# A minibinder for a Streptomyces I36 protein, swap by swap

Let us begin with a proline. It sat in a loop of our target, a peptidase inhibitor family I36 protein from Streptomyces, and our starting minibinder, 63 residues long, met it with a tyrosine, a leucine and an isoleucine.

The target was: MLVRSLTALACGAVATLALGVSPASAAPAASCDGALVLWDNVNYNGTHICFGSWESESDLGKVSALPSGSMQDKTSSVQNLTDSAFCLFVDNNYAGDRFTVYAHTSIVDMRVPNPYWNDKISSVRPGSC

The starting binder was: QEFKKFKLEELTEEQKKKFEEAKKAYEEYKKNGEYLDESLQEYIAYFADLGIDPESLIEALKQ

Co-folded model of the target and the binder:
């Protein structure tokens, strides 16, 4: 067959992408399917980082975001695509003001209705606050 | 990608019903110490999916 490839590219290429592109494969874990996603810009755009439904992060400044940099004090929108609620905190180490993002809900603009929350989040953990 | 301003006259009848529900949710949010609950989060998202600017929606809900 002449066309096979595009999709399952062969290349085991770093094991990166194309070939067994499914959520469960070793292909690029860059996909945030089913994750909690913190986005730098409103409306789910820009630099971002993803967490699975059991993952916590005590200091967003210490982990890399995609495509680069960190999400420390940058979050302007959130998608919770998991079956878990998450508690989002203003300070590192699960401290400070906090609020819940419920399972399968999204916050299109962290300024709305209260601008206080925009560009403030420093740590996250599963579970309601 | 770009949001548009809220305009009541552009809503369908179903969307107008959602707006009235959102108004009640906004009133509860104000009454409950302005804690953002799941219900109000969902109404804001609903209108944003229609392309309506969240800030413009909130201004309309305040009236």
């Amino acid at each position: 067959m002449l066309v096979r490839s595009l999709t399952a590219l062969a290349c085991g290429a770093v094991a990166t992408l194309a070939l067994g592109v499914s959520p469960a494969s070793a292909a690029p874990a860059a996909s945030c399917d089913g994750a909690l996603v913190l986005w730098d810009n409103v409306n789910y755009n820009g630099t971002h980082i993803c967490f699975g439904s059991w993952e916590s992060e005590s200091d967003l400044g210490k982990v890399s975001a995609l495509p680069s940099g960190s999400m420390q004090d940058k979050t302007s929108s959130v998608q919770n695509l998991t079956d878990s609620a998450f508690c989002l905190f203003v300070d590192n180490n699960y401290a400070g003001d906090r609020f819940t993002v419920y399972a399968h809900t999204s916050i299109v603009d962290m300024r709305v209705p209260n601008p206080y929350w925009n560009d403030k989040i420093s740590s996250v953990r599963p579970g309601s606050c | 990608q770009e949001f548009k301003k809220f305009k009541l006259e552009e809503l369908t009848e179903e969307q107008k019903k959602k707006f009235e529900e959102a108004k009640k949710a906004y009133e509860e949010y104000k009454k409950n110490g302005e804690y953002l609950d799941e219900s109000l989060q969902e109404y804001i998202a609903y209108f944003a999916d229609l392309g309506i600017d969240p800030e413009s929606l909130i201004e309309a809900l305040k009236q």

That proline was the target's P113. Near it lay the target's hydrophobic I107, V108 and V112, and the charged D109 and R111. Each variant was made from the best design so far, the baseline, and compared with it. All the structures and binding effects came from computation, with nothing measured.

## 1. I44Y

The complex with I44Y was predicted to be far looser than the starting one. The binder's I44, in helix 2, had only grazed the target's V108, V112 and P113, and with tyrosine no reliable pose emerged. Light contact apparently did not mean room for a large ring with a polar tip.

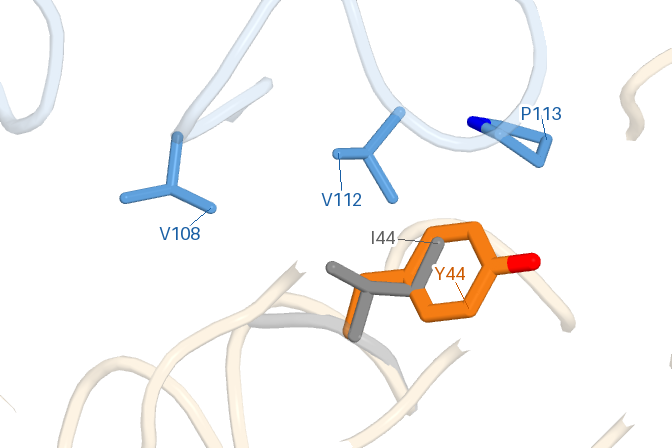
I44Y laid onto the earlier pose, with the old side chain gray, the new one orange, and target V108, V112 and P113 blue. These views use one predicted model apiece and draw its polar contacts as dashes; the text goes by what most predictions agree on, which may be fewer bonds.

## 2. E34D+E55Q

Scoring E34D+E55Q suggested better binding, and the pair entered the baseline. In helix 3, the binder's E55 had sat near the target's D109, negative beside negative. Neutral Q55 hydrogen-bonded to target R111 and lay against it and V112. In the binder's loop, D34 brushed target N114 and W117, whereas E34 had made no steady contact.

Elsewhere, binder L36 moved from target P113 to F99, binder L40 met P113, and binder Q41 bonded to the backbone of V112. Relief of repulsion was plausible, but neither swap could be credited alone.

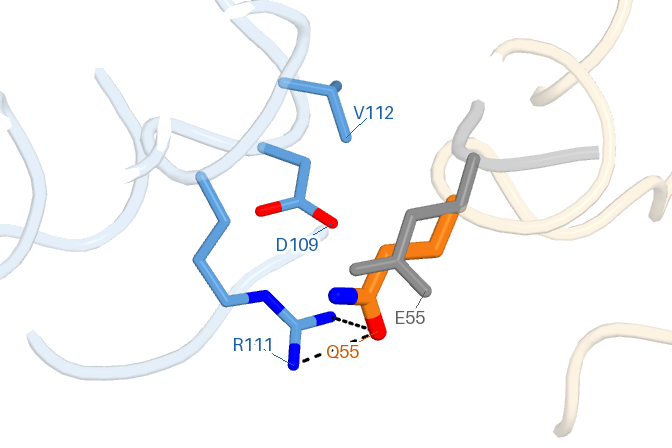
E55Q beside target D109, R111 and V112.

## 3. L36P

Bearing L36P, the binder was predicted to bind more strongly, so the swap was kept. Proline touched the target's F99 and I107 just as leucine had, while the neighbouring binder Y35 gained contact with F99. Proline restricts the backbone, and it may have steadied this loop in a shape suited to the target.

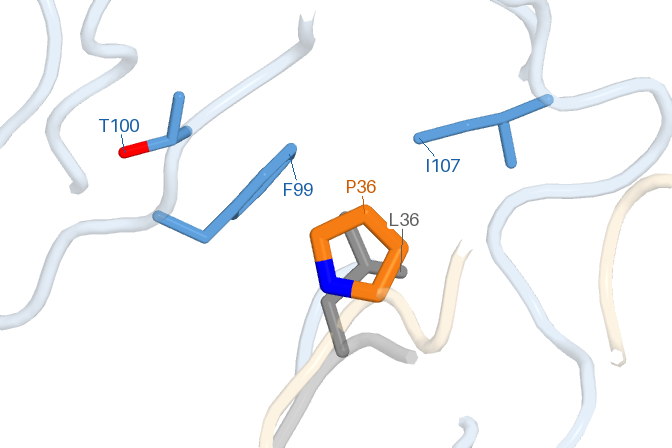
L36P with target F99, T100 and I107.

## 4. Y35V+Q41I

With Y35V+Q41I, the modelled complex was far looser than the baseline's, with no dependable pose. The binder's loop residue Y35 had spanned target F99, I107, P113 and W117. Its Q41, in helix 2, had touched I107 and bonded to the target's backbone at V112. Valine lacks that reach and isoleucine cannot make that bond, so either loss could have mattered.

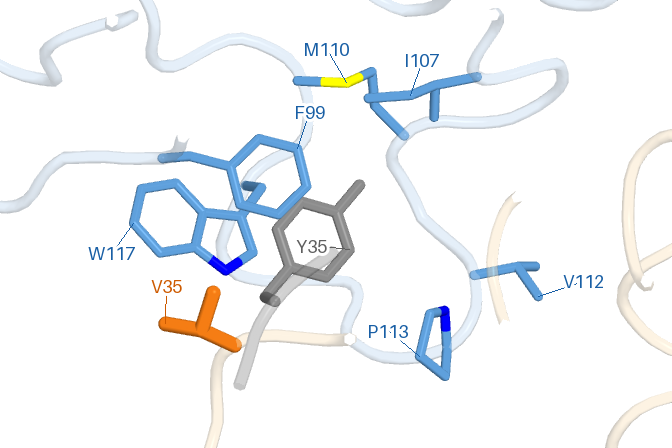
Y35V among target F99, I107, P113 and W117.

## 5. E38V+A45R

The prediction for E38V+A45R was roughly unchanged binding, and the baseline stood. In binder helix 2, valine kept E38's contact with target Y102 but lost T105. Arginine added a hydrogen bond to target S106, where A45 had no steady partner. The two effects may have cancelled, or both been small.

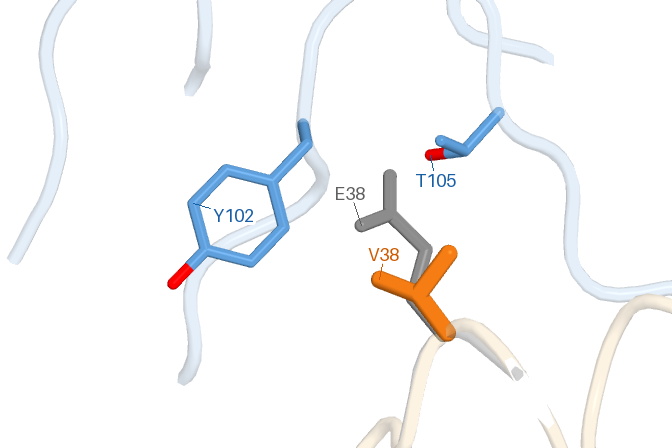
E38V next to target Y102 and T105.

## 6. Y35T+E38V

Carrying Y35T+E38V, the binder was expected to bind far less strongly, and it could not be placed with confidence. The valine had just been tolerated, though with a different partner, so suspicion fell on binder position 35. A small, polar threonine could hardly replace a ring lying across target F99, I107, P113 and W117.

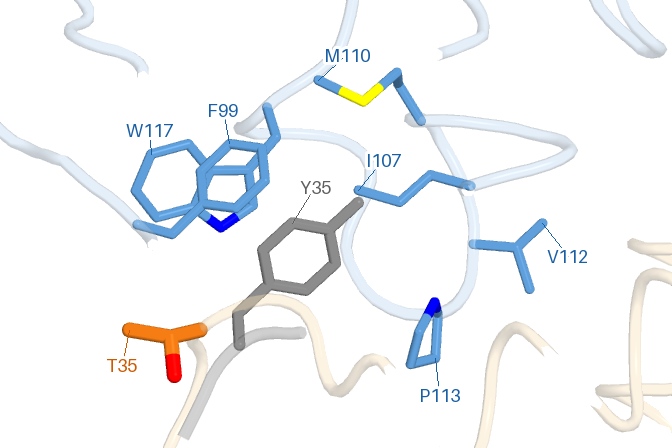
Y35T among target F99, I107, P113 and W117.

## 7. A45Q

The complex with A45Q was computed to be looser than the baseline's. Unlike alanine, this helix 2 glutamine reached the target's Y44, touching it and forming a hydrogen bond. Meanwhile, binder Y35 lost target F99. Notice that a new hydrogen bond was no guarantee of progress; perhaps it came at the expense of packing elsewhere.

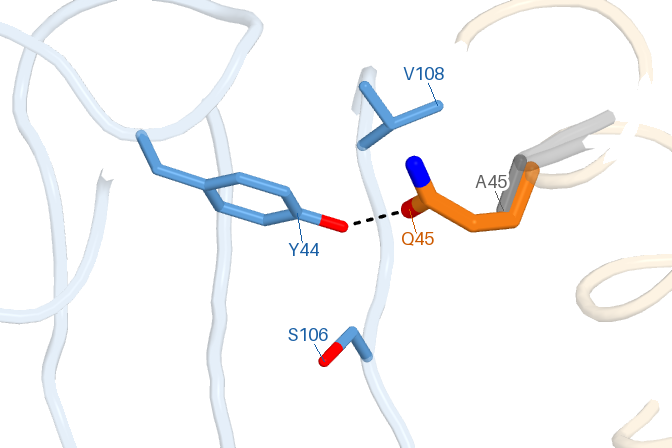
A45Q with target Y44, S106 and V108.

## 8. Q41F

Scoring Q41F pointed to far poorer binding, with no trustworthy pose. This time the binder's Q41 was changed alone. It had rested on target I107 while bonding to the backbone of V112. Phenylalanine probably brought too much bulk, and it offered that backbone no polar partner.

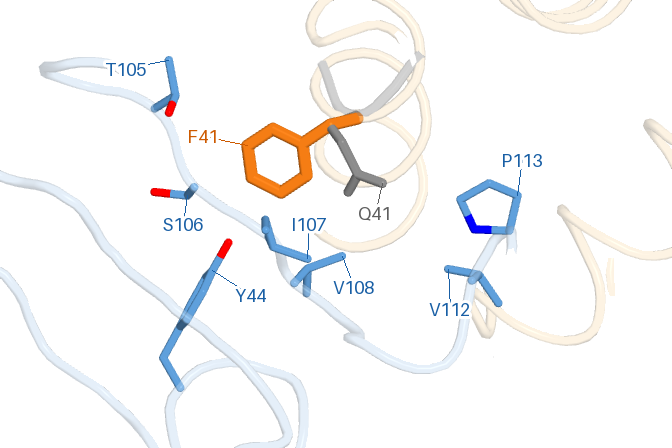
Q41F laid onto the earlier pose, near target I107, V108, V112 and P113.

## 9. E38D

With E38D, the binder was predicted to hold the target less strongly. Aspartate kept the charge and the contact with target Y102 but lost T105, and a new bond from binder Q1 to target N45 did not compensate. Shorter reach may have been the cause, although E38V had also lost T105, at no net cost when paired with A45R.

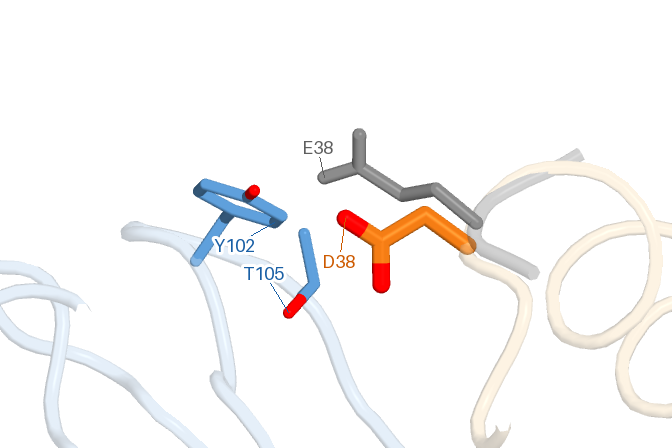
E38D next to target Y102 and T105.

## 10. A48V

The complex with A48V was predicted to be tighter, making this variant the baseline. In binder helix 2, alanine had touched only target V108, while valine reached N43 too. Its two extra methyl groups plausibly filled a small gap.

The wider interface also shifted. Binder Y26 met target P113, binder D34 gained a backbone hydrogen bond with target N114, and binder F3 moved from target N43 to V42. Binder Y35 and E38 let go of target F99 and Y102, respectively.

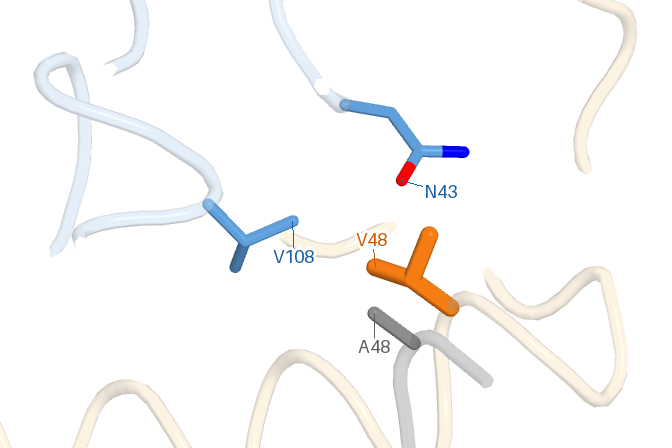
A48V beside target N43 and V108.

## 11. P54A

Scoring P54A suggested poorer binding. In binder helix 3, alanine lay against target D109 as proline had, so the local contacts did not explain the result. Farther away, binder F3 lost target V42, hinting that proline's rigidity helped position other parts of the binder.

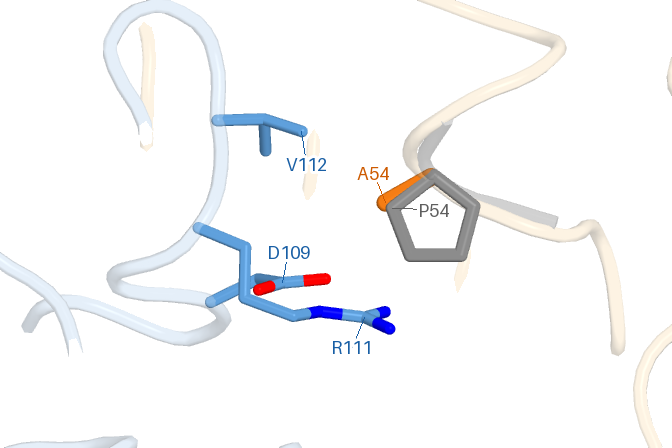
P54A with target D109, R111 and V112.

## 12. V48Y

Bearing V48Y, the binder was expected to bind far more weakly. Tyrosine touched target V42 and N43 but gave up V108, which both alanine and valine had met. Binder F3 lost V42, and binder Q55 lost target R111. This spot seemed to welcome a little extra volume, whereas a whole ring disturbed the fit.

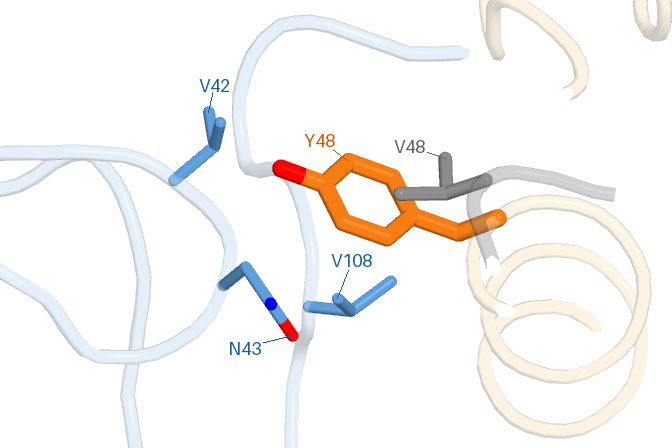
V48Y beside target V42, N43 and V108.

## 13. Q55D

The modelled complex with Q55D was far looser than the baseline's and had no convincing pose. The binder's Q55 had lain along target R111. Aspartate shortened the side chain and brought a negative charge back near target D109. Both probably mattered, since the starting design had found a pose with the longer glutamate here.

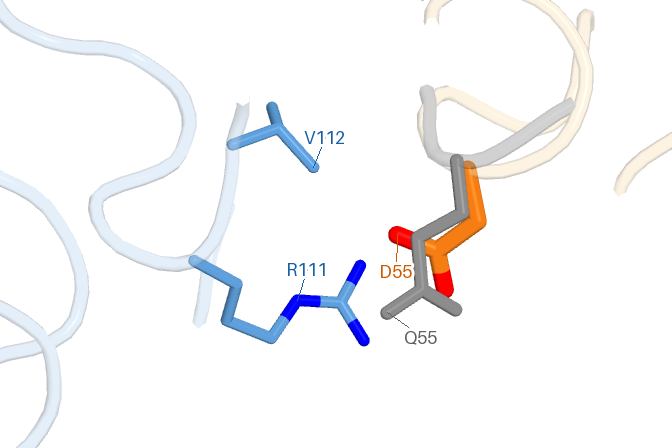
Q55D laid onto the earlier pose, with target R111 and V112.

## 14. D34G

For D34G, the calculation indicated far poorer binding and left the pose uncertain. The binder's D34 had touched target N114 and made backbone hydrogen bonds with N114 and W117. Glycine can make backbone bonds too, but its flexibility may have unsettled the loop that presented them.

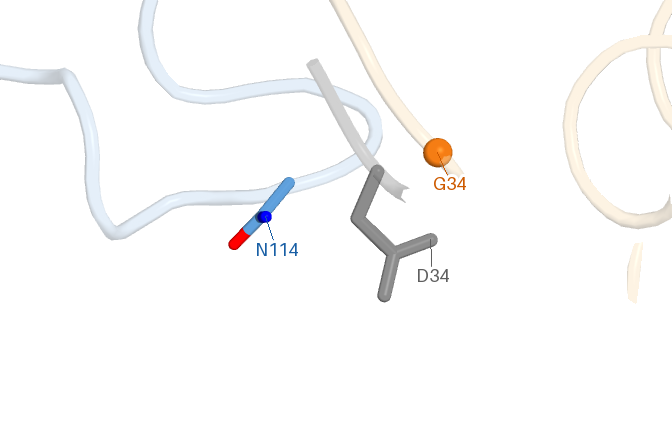
D34G next to target N114.

## 15. Y29A

With Y29A, the binder was predicted to bind far less strongly, and no reliable placement was found. From helix 1, the binder's Y29 had leaned on target P113, the proline we began with. Aromatic rings pack well against proline, and alanine's lone methyl presumably could not supply that surface.

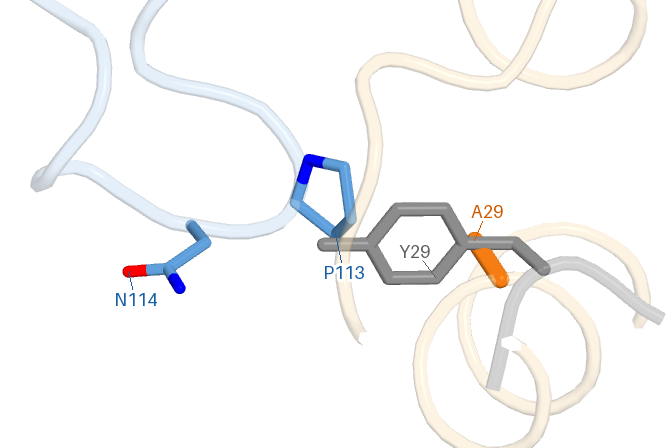
Y29A with target P113 and N114.

## 16. Q1K+Q41I

The complex with Q1K+Q41I was computed to be far looser, with its geometry unresolved. In the baseline, binder Q1 hydrogen-bonded to target N43, while binder Q41 touched target I107 and bonded to the backbone at V108, D109 and V112. Losing that network was the likelier cause, given Q41F, but the lysine's share could not be separated.

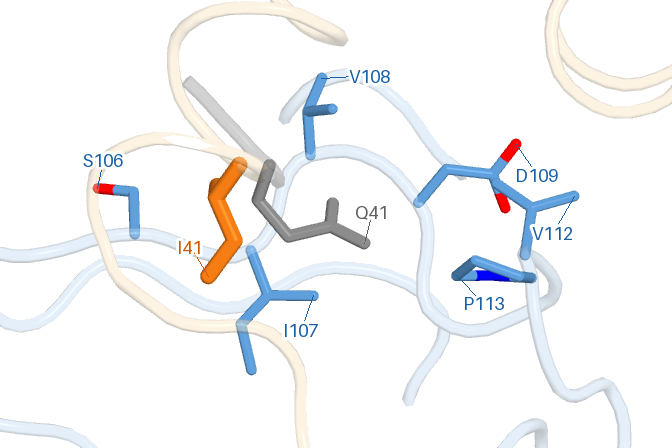
Q41I laid onto the earlier pose, near target I107, V108, D109 and V112.

## 17. Q55P

Scoring Q55P suggested poorer binding. Proline kept glutamine's contact with target R111 and added V112, and binder Y35 regained target F99, so the contacts gave no explanation. Proline lacks a backbone amide hydrogen and may have strained the binder's helix 3.

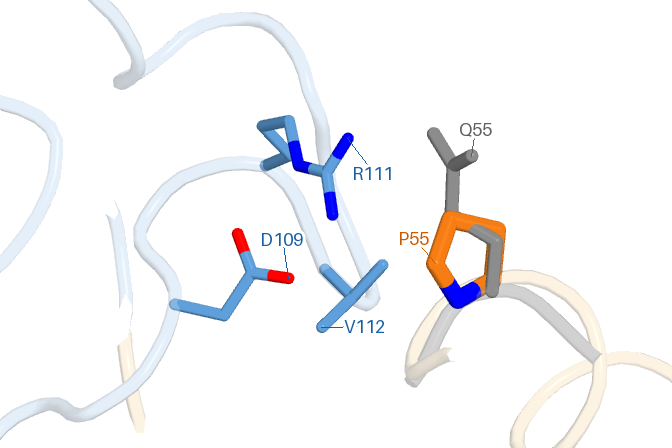
Q55P beside target D109, R111 and V112.

## What this target wanted

The best design was variant 10, which carried E34D+L36P+A48V+E55Q and was predicted to bind far better than the start, through a confidently modelled interface.

Its sequence was: QEFKKFKLEELTEEQKKKFEEAKKAYEEYKKNGDYPDESLQEYIAYFVDLGIDPQSLIEALKQ

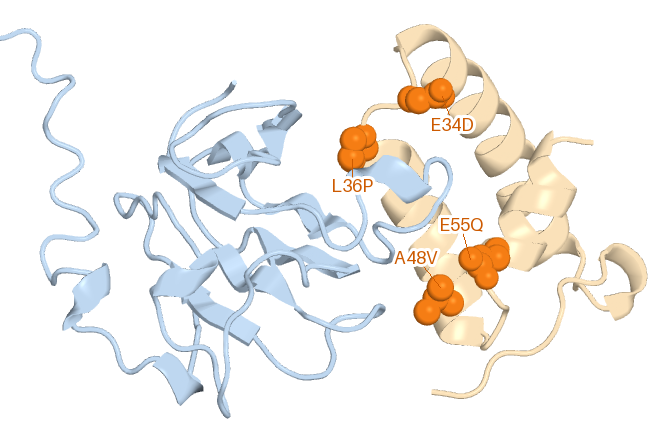
The final complex, with the target pale blue, the binder pale orange, and side chains that differ from the start as orange spheres.

So what should you take away? The predictions favored a binder that surrounded the target's P113 with aromatic and aliphatic side chains: Y29, supported by Y26, L40 and I58. They favored glutamine at binder position 41, whose amide could bond to the backbone of the same target loop. Facing target F99, N114 and W117, they favored a binder loop of D34, Y35 and P36, although Y35 was only tested in paired swaps.

Against target V108, the predictions favored modest hydrophobic residues, the binder's I44 and V48. Beside target D109 and R111, they favored the binder's P54 followed by a neutral Q55. They went against aromatic bulk at binder positions 41, 44 and 48, small replacements for the tyrosines at 29 and 35, glycine at 34 and aspartate at 55. Less severely, they also disfavored aspartate at 38, glutamine at 45, alanine at 54 and proline at 55.